The target is archease from the Cyanobacteriota/Melainabacteria group. Its binding site centres on a helix bearing acidic and aromatic side chains and extends onto nearby strands and a loop.

Target sequence: MSDESGKSATGAGFELLDHPADMGLRVWAGSQEELFSTAGLALTSVLFDTNEIEARTGCEIEVAGSDLELLLYNWLSELLFLFDAEATIFREIDVVSITSDAGNLHLKARAKGEEYESERHSLKTYVKAVTLHQLQIRAGENGYEAVIYLDI

Starting design, a 92-residue minibinder: RAKTLAELREEALETLRFIVENVEGEVRRELEEAYERVRNAPDDGLLEVVAEALRVMKKYASRNDLIMNQRLGLRNIYTAVREIERRRAARR

Predicted structure:
């Protein structure tokens, strides 16, 4: 019925999954960095109409994880935290690198957005937390895919 | 069983203390201050002082894997405190 999805010029995209108790996101992209960028935008689209967000100021975001799934969990949890605690929301999200150092993965991103204002930014869905429930990143011949469940 | 605000405060203090004991210089001084704010805040100020500690840690996390990793744990504590606050507000 309603189609909550998005696609980029490079073929990356996301869509909402139908689930009775939680909200699921399916995300796909040609590279790991693009997958994480797209996942960040998908989370943002659950929270807001992204057309209401202006790319006024930039910031850099860094997270770490012991594997790619935990990295994705930590990445999305940080974006949620930035909205929740810092009133910071993003129009543009660009994961610049995912690198490995001493057995840990490190993500660096650049994002552009603005301060959340309730008169300008309608909250579509309250997200309590990102979950590890069935969190899996699958690699295939055409890139990467992930499903993420959000606790609402 | 769900954790109490007192238990969550203690976990936040343990996290900050562990970092403080393993860093030096300006970062140590700032984190000692964050530790004291968390220790001394009233229950209804706990969420704010935990968020402030997370902001201090962010300034140093890119150059310090201990801080980066410990910040992940403190963020979970923040979420748990927030959800206690939301449940209390909802019962009104």
């Amino acid at each position: 019925m309603s189609d909550e999805s998005g696609k980029s010029a490079t073929g990356a995209g996301f869509e909402l999954l139908d689930h009775p108790a939680d909200m699921g996101l399916r995300v796909w992209a040609g590279s790991q960095e693009e997958l994480f960028s797209t996942a960040g935008l998908a989370l943002t689209s659950v929270l807001f109409d992204t057309n209401e967000i202006e790319a006024r100021t930039g910031c850099e975001i860094e997270v770490a994880g012991s594997d790619l799934e935990l990295l994705l969990y930590n990445w999305l949890s940080e974006l949620l935290f930035l909205f929740d605690a810092e009133a910071t929301i993003f129009r543009e999200i660009d994961v610049v690198s995912i690198t490995s150092d001493a057995g840990n993965l490190h993500l660096k991103a650049r994002a552009k957005g603005e301060e959340y204002e309730s008169e300008r930014h309608s909250l579509k869905t309250y997200v309590k937390a990102v979950t590890l429930h069935q969190l899996q990143i699958r690699a295939g011949e055409n890139g990467y895919e992930a499903v993420i469940y959000l606790d609402i | 069983r769900a954790k109490t605000l007192a238990e969550l405060r203690e976990e936040a203090l343990e996290t900050l203390r562990f970092i403080v004991e393993n860093v030096e210089g300006e970062v140590r001084r700032e984190l000692e201050e964050a530790y004291e704010r968390v220790r001394n805040a009233p229950d209804d100020g706990l969420l704010e002082v935990v968020a402030e500690a997370l902001r201090v840690m962010k300034k140093y996390a890119s150059r310090n894997d201990l801080i980066m990793n410990q910040r992940l744990g403190l963020r979970n504590i923040y979420t748990a405190v927030r959800e206690i606050e939301r449940r209390r507000a909802a019962r009104r």

The helical part of the site runs from target Tyr73 to Glu86. Target Glu62, Val63, Ala64, Asn104, His106, Lys128 and Ala129 lie in strands, and Tyr126 lies in a loop. The binder meets this surface with its third and fourth helices. All structures and outcomes here are computed rather than measured, with effects on binding inferred from models of the complex.

## Variant 1: position 75

The predicted binding change for arginine 75 to aspartate is a large decrease. Binder Arg75, on helix 4, hydrogen-bonds to target Asn74, rests against Ser77 and forms a salt bridge with Glu78. With aspartate, no reliable complex is obtained, probably because a short acid cannot replace these contacts and repels target Glu78. Arginine stays.

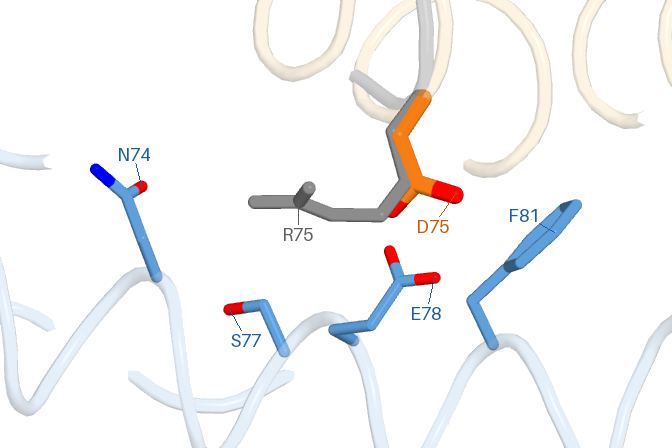
Arginine 75 (gray) to aspartate (orange), overlaid on the earlier pose, with target Asn74, Ser77, Glu78 and Phe81 in blue. The close-ups each come from a single predicted structure, whose polar contacts are dashed; a bond that most other predictions lack is treated as absent in the text.

## Variant 2: position 55

Binding is next examined for arginine 55 to glutamate, and the computed result is a large loss relative to the starting design. Binder Arg55, on helix 3, lies against target Glu86 and pairs with its charge. The variant cannot be placed on the target with confidence, plausibly because two acids would face each other. It is discarded.

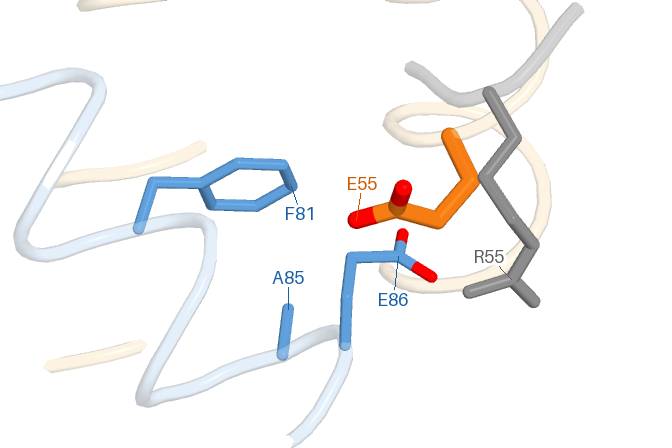
Arginine 55 to glutamate, overlaid on the earlier pose, with target Phe81, Ala85 and Glu86.

## Variant 3: position 83

Swapped into the starting design, glutamate 83 to leucine severely impairs predicted binding. Binder Glu83, on helix 4, hydrogen-bonds to target Tyr126 and contacts Lys128. The leucine variant has no dependable binding mode and is dropped. A hydrocarbon side chain may be a poor match for the hydroxyl and positive charge here.

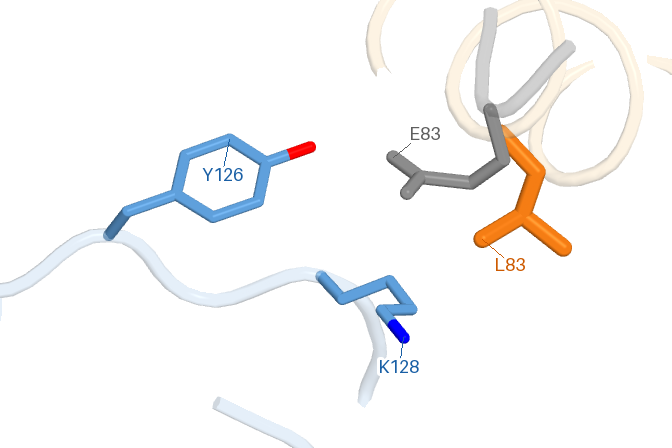
Glutamate 83 to leucine, overlaid on the earlier pose, with target Tyr126 and Lys128.

## Variant 4: position 70

For glutamine 70 to asparagine, the modelled change in binding is an increase. The mutation shortens an amide side chain on binder helix 4 by one carbon. Neither residue touches the target consistently, so the contacts do not explain the gain. This variant becomes the best design so far.

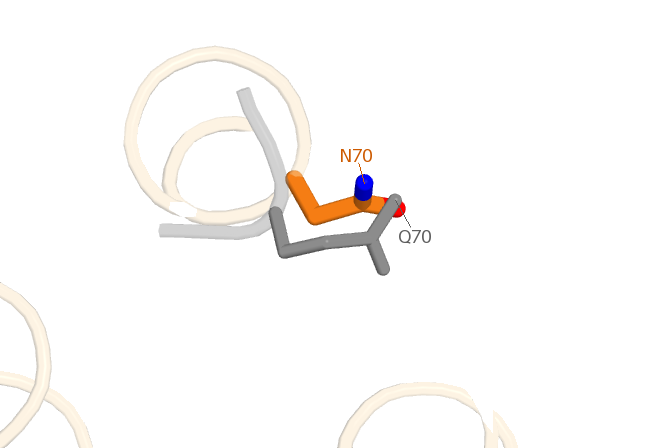
Glutamine 70 to asparagine, with no target residue near enough to draw.

## Variant 5: position 54

When leucine 54 to alanine is examined, the predicted result is a loss of binding relative to the best design so far. Both side chains reach target Phe81 from helix 3, but alanine presumably covers less of the ring. Binder Tyr78 also shifts its hydrogen bond from the side chain of target Asp84 to its backbone. Leucine is retained.

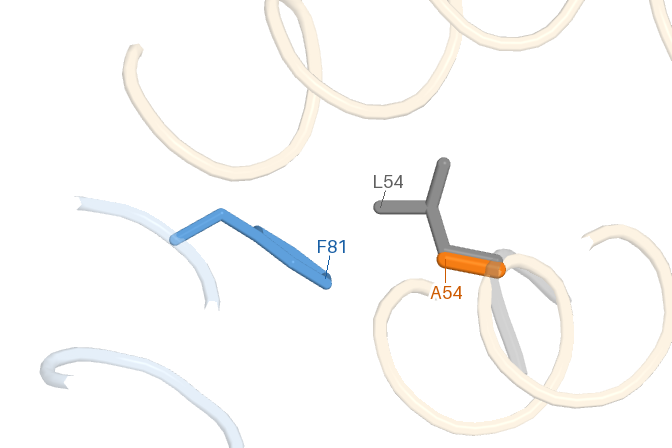
Leucine 54 to alanine, with target Phe81.

## Variant 6: positions 72 and 82

Introduced together, leucine 72 to serine and arginine 82 to lysine boost predicted binding. On helix 4, binder Leu72 lies against target Tyr73 and Asn74, whereas serine only grazes Asn74. Binder Lys82 keeps the salt bridge to target Asp84 but gives up arginine's packing there and its hydrogen bond to Tyr126.

Elsewhere, binder Met68 gains contact with target His106, and binder Tyr78 loses its hydrogen bond to target Asp84. The gain cannot be assigned to either mutation, and both are carried forward.

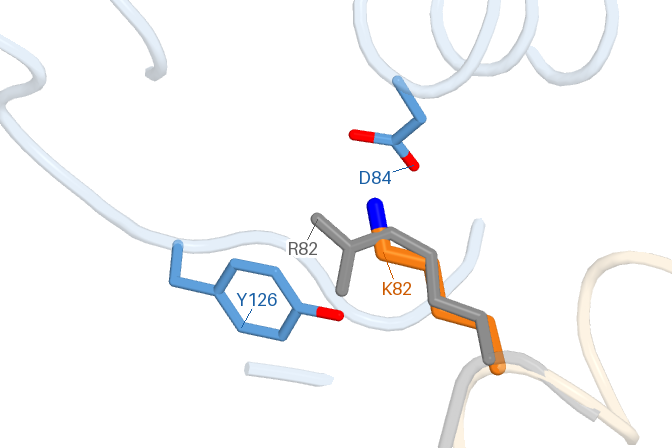
Arginine 82 to lysine, with target Asp84 and Tyr126.

## Variant 7: position 76

The computed binding change for asparagine 76 to glutamine is essentially none. Binder Asn76, on helix 4, hydrogen-bonds to target Tyr73, which the longer amide scarcely contacts. Binder Ser72 gains a hydrogen bond to target Asn74, while binder Arg75 loses one to that residue's backbone. These shifts may offset one another, and asparagine stays.

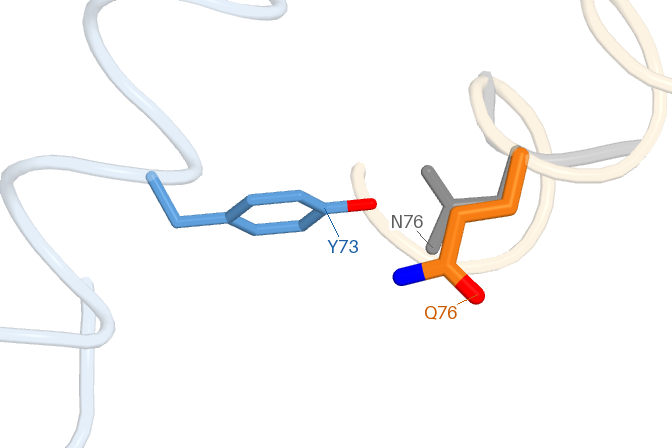
Asparagine 76 to glutamine, with target Tyr73.

## Variant 8: positions 68 and 71

Binding is examined for methionine 68 to glutamine with arginine 71 to leucine, and the prediction is a large loss. On helix 4, binder Met68 spans target Glu62, Val63, Ala64 and His106, of which glutamine keeps only Ala64. Leucine forfeits binder Arg71's salt bridge to target Glu78 and makes no lasting contact.

Binder Lys58 pairs with that glutamate instead, evidently without compensating. Lost packing, lost charge or both could be responsible, and neither mutation is kept.

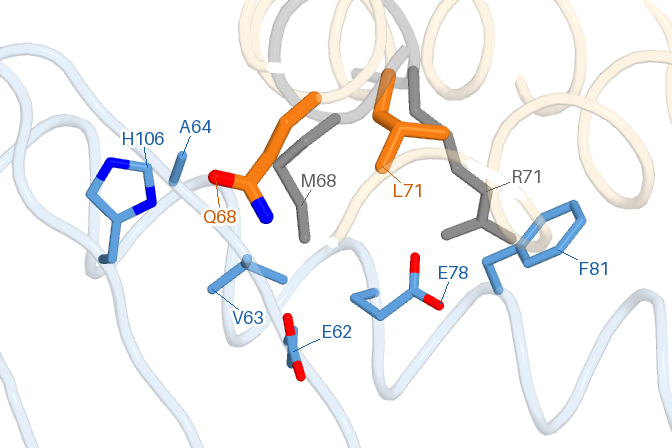
Methionine 68 to glutamine and arginine 71 to leucine, with target Glu62, Val63, Ala64, Glu78, Phe81 and His106.

## Variant 9: position 75

Swapped this time into the best design so far, arginine 75 to aspartate sharply impairs modelled binding. Here the arginine bonds to the backbone of target Asn74, lies along Ser77, Glu78 and Phe81, and forms a salt bridge with Glu78. Aspartate again yields no trustworthy complex and is rejected. The intervening mutations apparently do not make this charge reversal tolerable.

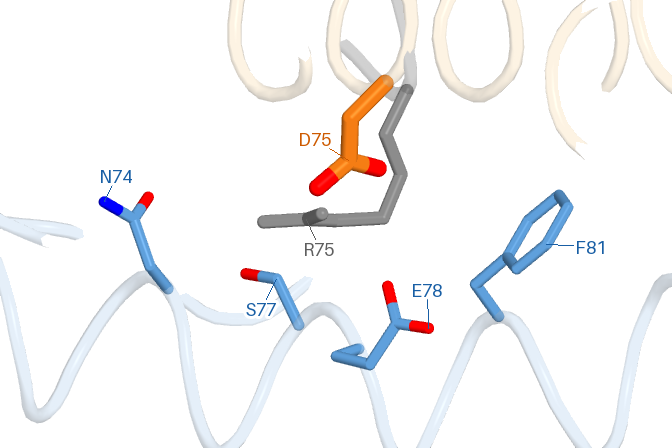
Arginine 75 to aspartate, overlaid on the earlier pose, with target Asn74, Ser77, Glu78 and Phe81.

## Variant 10: position 78

For tyrosine 78 to phenylalanine, the predicted change in binding is negligible. Binder Tyr78, on helix 4, sits against target Phe81 and Ala85. Phenylalanine keeps both contacts and adds target Asp84, while binder Met68 loses target His106. The ring thus seems to matter more than the hydroxyl in this design. Tyrosine remains.

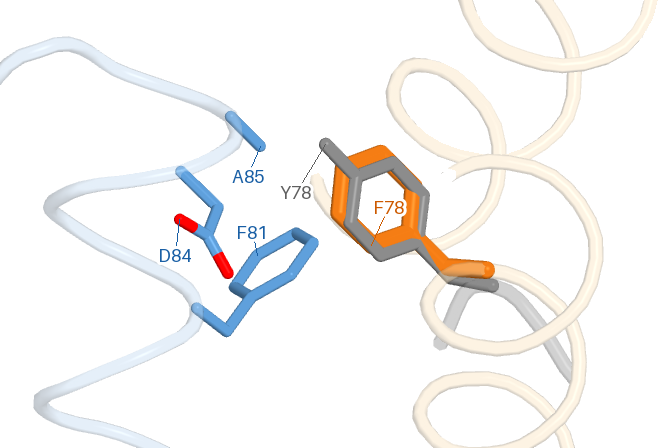
Tyrosine 78 to phenylalanine, with target Phe81, Asp84 and Ala85.

## Variant 11: positions 44 and 76

Aspartate 44 to glutamate is examined with asparagine 76 to glutamine, and predicted binding is about level with the best design so far. Neither acid at position 44, on helix 3, engages the target steadily. Glutamine this time preserves the hydrogen bond to target Tyr73.

Binder Lys58 gains a salt bridge to target Glu78, and binder Arg87 no longer approaches the like charge of target Lys128. Binder Met68 loses target His106, and the bonds to target Asn74 shift as in variant 7. Neither mutation is adopted.

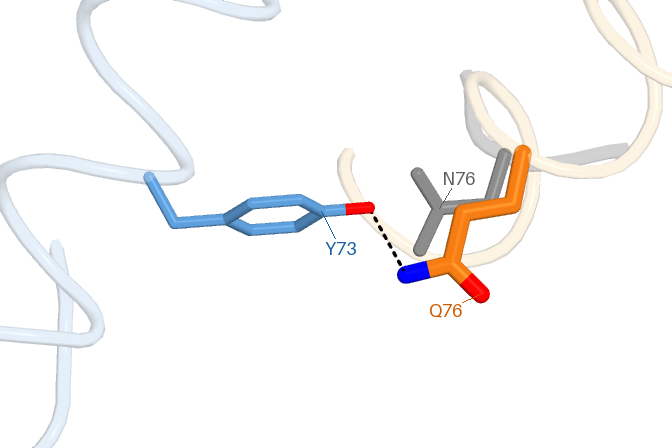
Asparagine 76 to glutamine, with target Tyr73.

## Variant 12: positions 72 and 82

Placed in the best design so far, serine 72 to phenylalanine and lysine 82 to arginine impair computed binding. The new ring contacts target Val63, Ala64 and Asn74, and arginine recovers its packing against target Asp84 and its bond to Tyr126.

However, binder Met68, Asn69 and Arg75 lose interactions with target His106, Asn104 and the Asn74 backbone, respectively. The added bulk may disturb neighbouring contacts, although the two effects are not separated. Both mutations are dropped.

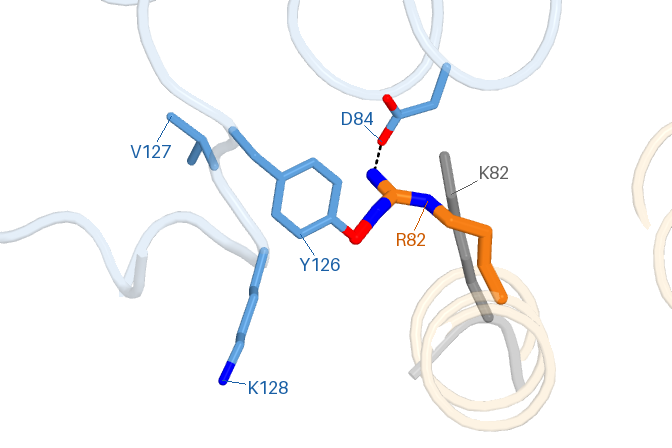
Lysine 82 to arginine, with target Asp84, Tyr126, Val127 and Lys128.

## Variant 13: position 72

The expected binding change for serine 72 to glutamine is a decrease. Serine only brushes target Asn74, whereas glutamine presses against both Tyr73 and Asn74. Binder Met68 again loses target His106, and binder Arg75 its bond to the target Asn74 backbone. Together with the leucine and phenylalanine results, this single mutation suggests that a small residue lets helix 4 seat better. Serine stays.

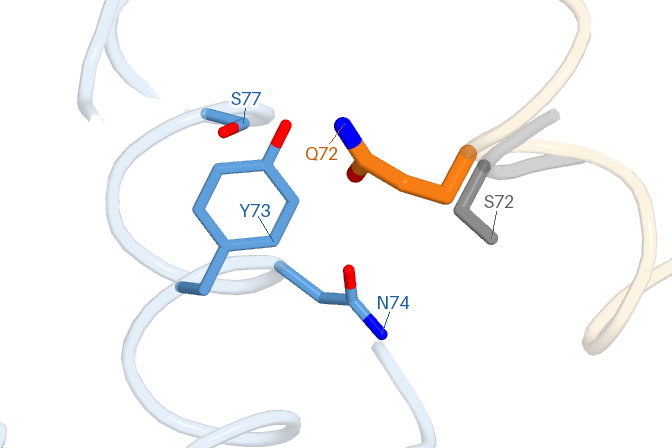
Serine 72 to glutamine, with target Tyr73, Asn74 and Ser77.

## Variant 14: positions 68 and 86

Binding is examined for methionine 68 to tyrosine with arginine 86 to tyrosine, and the modelled result is a large loss. Binder Met68 covers the target strands around Val63 and His106, while binder Arg86, farther along helix 4, leans on target Tyr126. No convincing complex emerges, and the pair is discarded. A rigid ring may fit the strands less well than flexible methionine, but either mutation could be responsible.

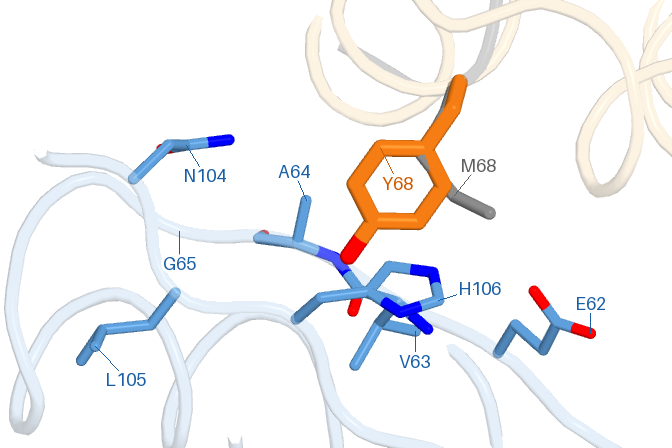
Methionine 68 to tyrosine, overlaid on the earlier pose, with target Glu62 through Gly65 and Asn104 through His106.

## Variant 15: position 76

Swapped into the best design so far, asparagine 76 to aspartate boosts predicted binding. Aspartate keeps the hydrogen bond to target Tyr73 and also packs against it. A carboxylate may accept that bond more strongly than the similarly sized amide. The gain comes even though binder Arg75 loses its bond to the target Asn74 backbone and binder Arg86 nears the positive charge of target Lys128. Aspartate is carried forward.

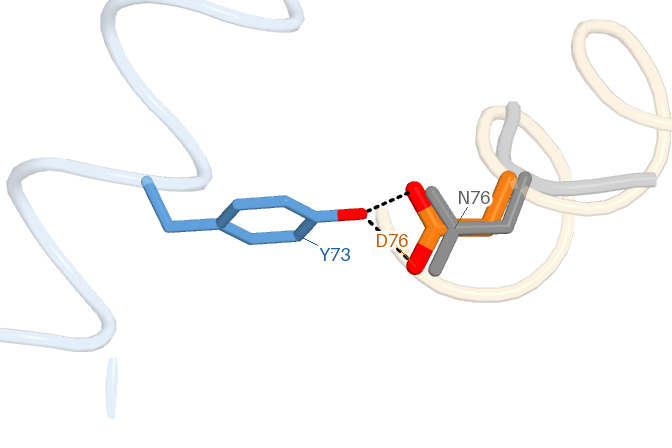
Asparagine 76 to aspartate, with target Tyr73.

## Variant 16: positions 68 and 76

For methionine 68 to arginine with aspartate 76 to glutamate, the computed binding change is a large decrease. Arginine contacts target Ala64 and His106, hydrogen-bonding to the latter, but loses Glu62 and Val63. Glutamate keeps the bond to target Tyr73 without the packing.

Binder Lys58 gains a salt bridge to target Glu86, while binder Glu83 loses one to target Lys128. Poorer packing at either mutated position could explain the result, and neither mutation is kept.

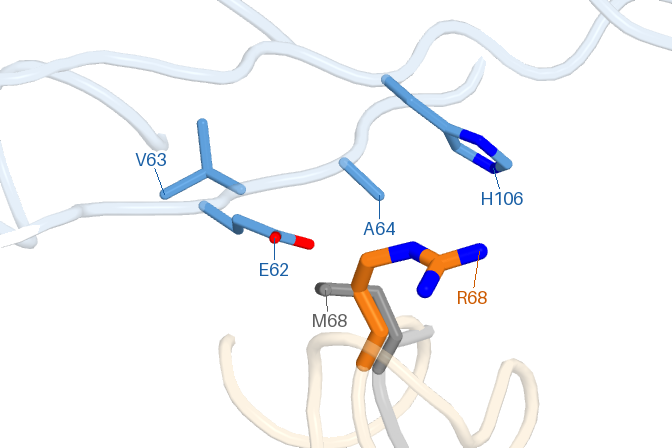
Methionine 68 to arginine, with target Glu62, Val63, Ala64 and His106.

## Variant 17: positions 58 and 71

Lysine 58 to arginine is examined with arginine 71 to lysine, and the result is a predicted gain in binding over the best design so far. On helix 3, binder Lys58 hardly reaches target Leu82, whereas arginine rests on Leu82 and Glu86 and forms a salt bridge with the latter. Binder Lys71 preserves the bridge to target Glu78 and adds a hydrogen bond to the Glu62 backbone.

Binder Arg75 regains its bond to the target Asn74 backbone, although binder Glu83 loses its contacts with target Lys128. Either mutation may contribute, and both are adopted.

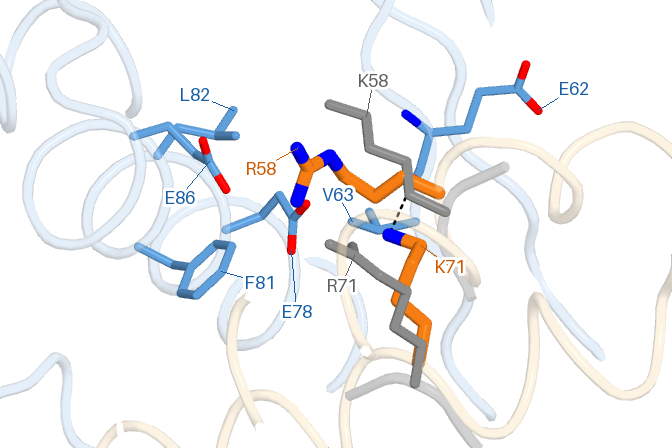
Lysine 58 to arginine and arginine 71 to lysine, with target Glu62, Val63, Glu78, Phe81, Leu82 and Glu86.

## Variant 18: positions 76 and 78

Introduced together, aspartate 76 to arginine and tyrosine 78 to phenylalanine impair modelled binding. Arginine loses the hydrogen bond and nearly all contact with target Tyr73. Phenylalanine keeps the ring contacts but cannot make the bond that binder Tyr78 now forms with target Asp84.

Binder Lys82 and Glu83 gain bonds to target Tyr126, while binder Met68, Ser72 and Arg75 shed contacts. Variant 10 points to position 76 as the likelier cause, but the tyrosine had no such bond to lose there. Neither mutation is kept.

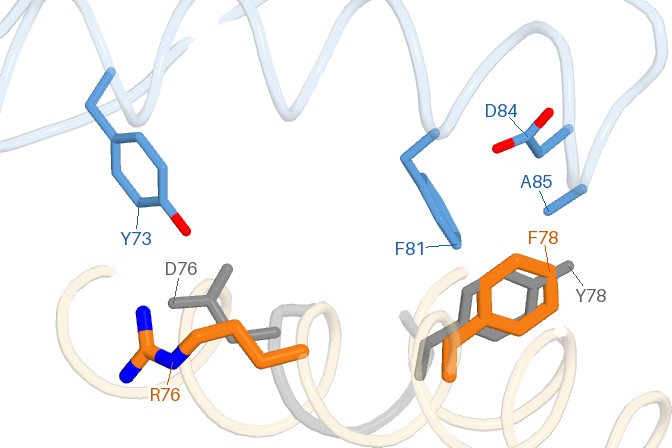
Aspartate 76 to arginine and tyrosine 78 to phenylalanine, with target Tyr73, Phe81, Asp84 and Ala85.

## The final design and its interface

The best design overall is variant 17: RAKTLAELREEALETLRFIVENVEGEVRRELEEAYERVRNAPDDGLLEVVAEALRVMRKYASRNDLIMNNKSGLRDIYTAVKEIERRRAARR

It differs from the start by Arg58, Asn70, Lys71, Ser72, Asp76 and Lys82. Its predicted binding is far better, and its interface is modelled with confidence.

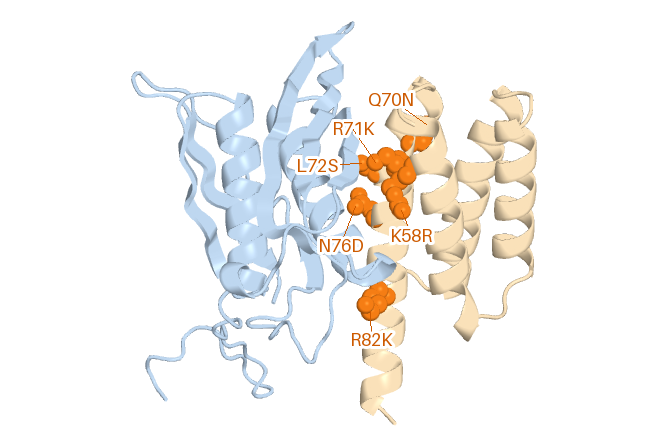
The final complex, with the target pale blue, the binder pale orange and side chains that differ from the start as orange spheres.

The predictions favor positive side chains facing the acids of the target helix. Binder Arg55 and Arg58 meet target Glu86, binder Lys71 and Arg75 meet target Glu78, and binder Lys82 meets target Asp84. They also favor nonpolar packing, with leucine at binder position 54 and an aromatic ring at 78 against target Phe81. Methionine at 68 appears to suit the target strands, although it is only ever replaced alongside another mutation.

Near target Tyr73 and Asn74, the models prefer short polar side chains: serine at binder position 72 and aspartate at 76. Asparagine at 70 helps for reasons the contacts do not reveal.

The predictions argue against acids at binder positions 55 and 75, shrinking 54 to alanine and enlarging 72. They also disfavor leucine in place of binder Glu83, though that test uses the starting design and the glutamate has no steady contact in the final one. Extra contact at one position is a poor guide to predicted binding when it costs contacts elsewhere along the helix.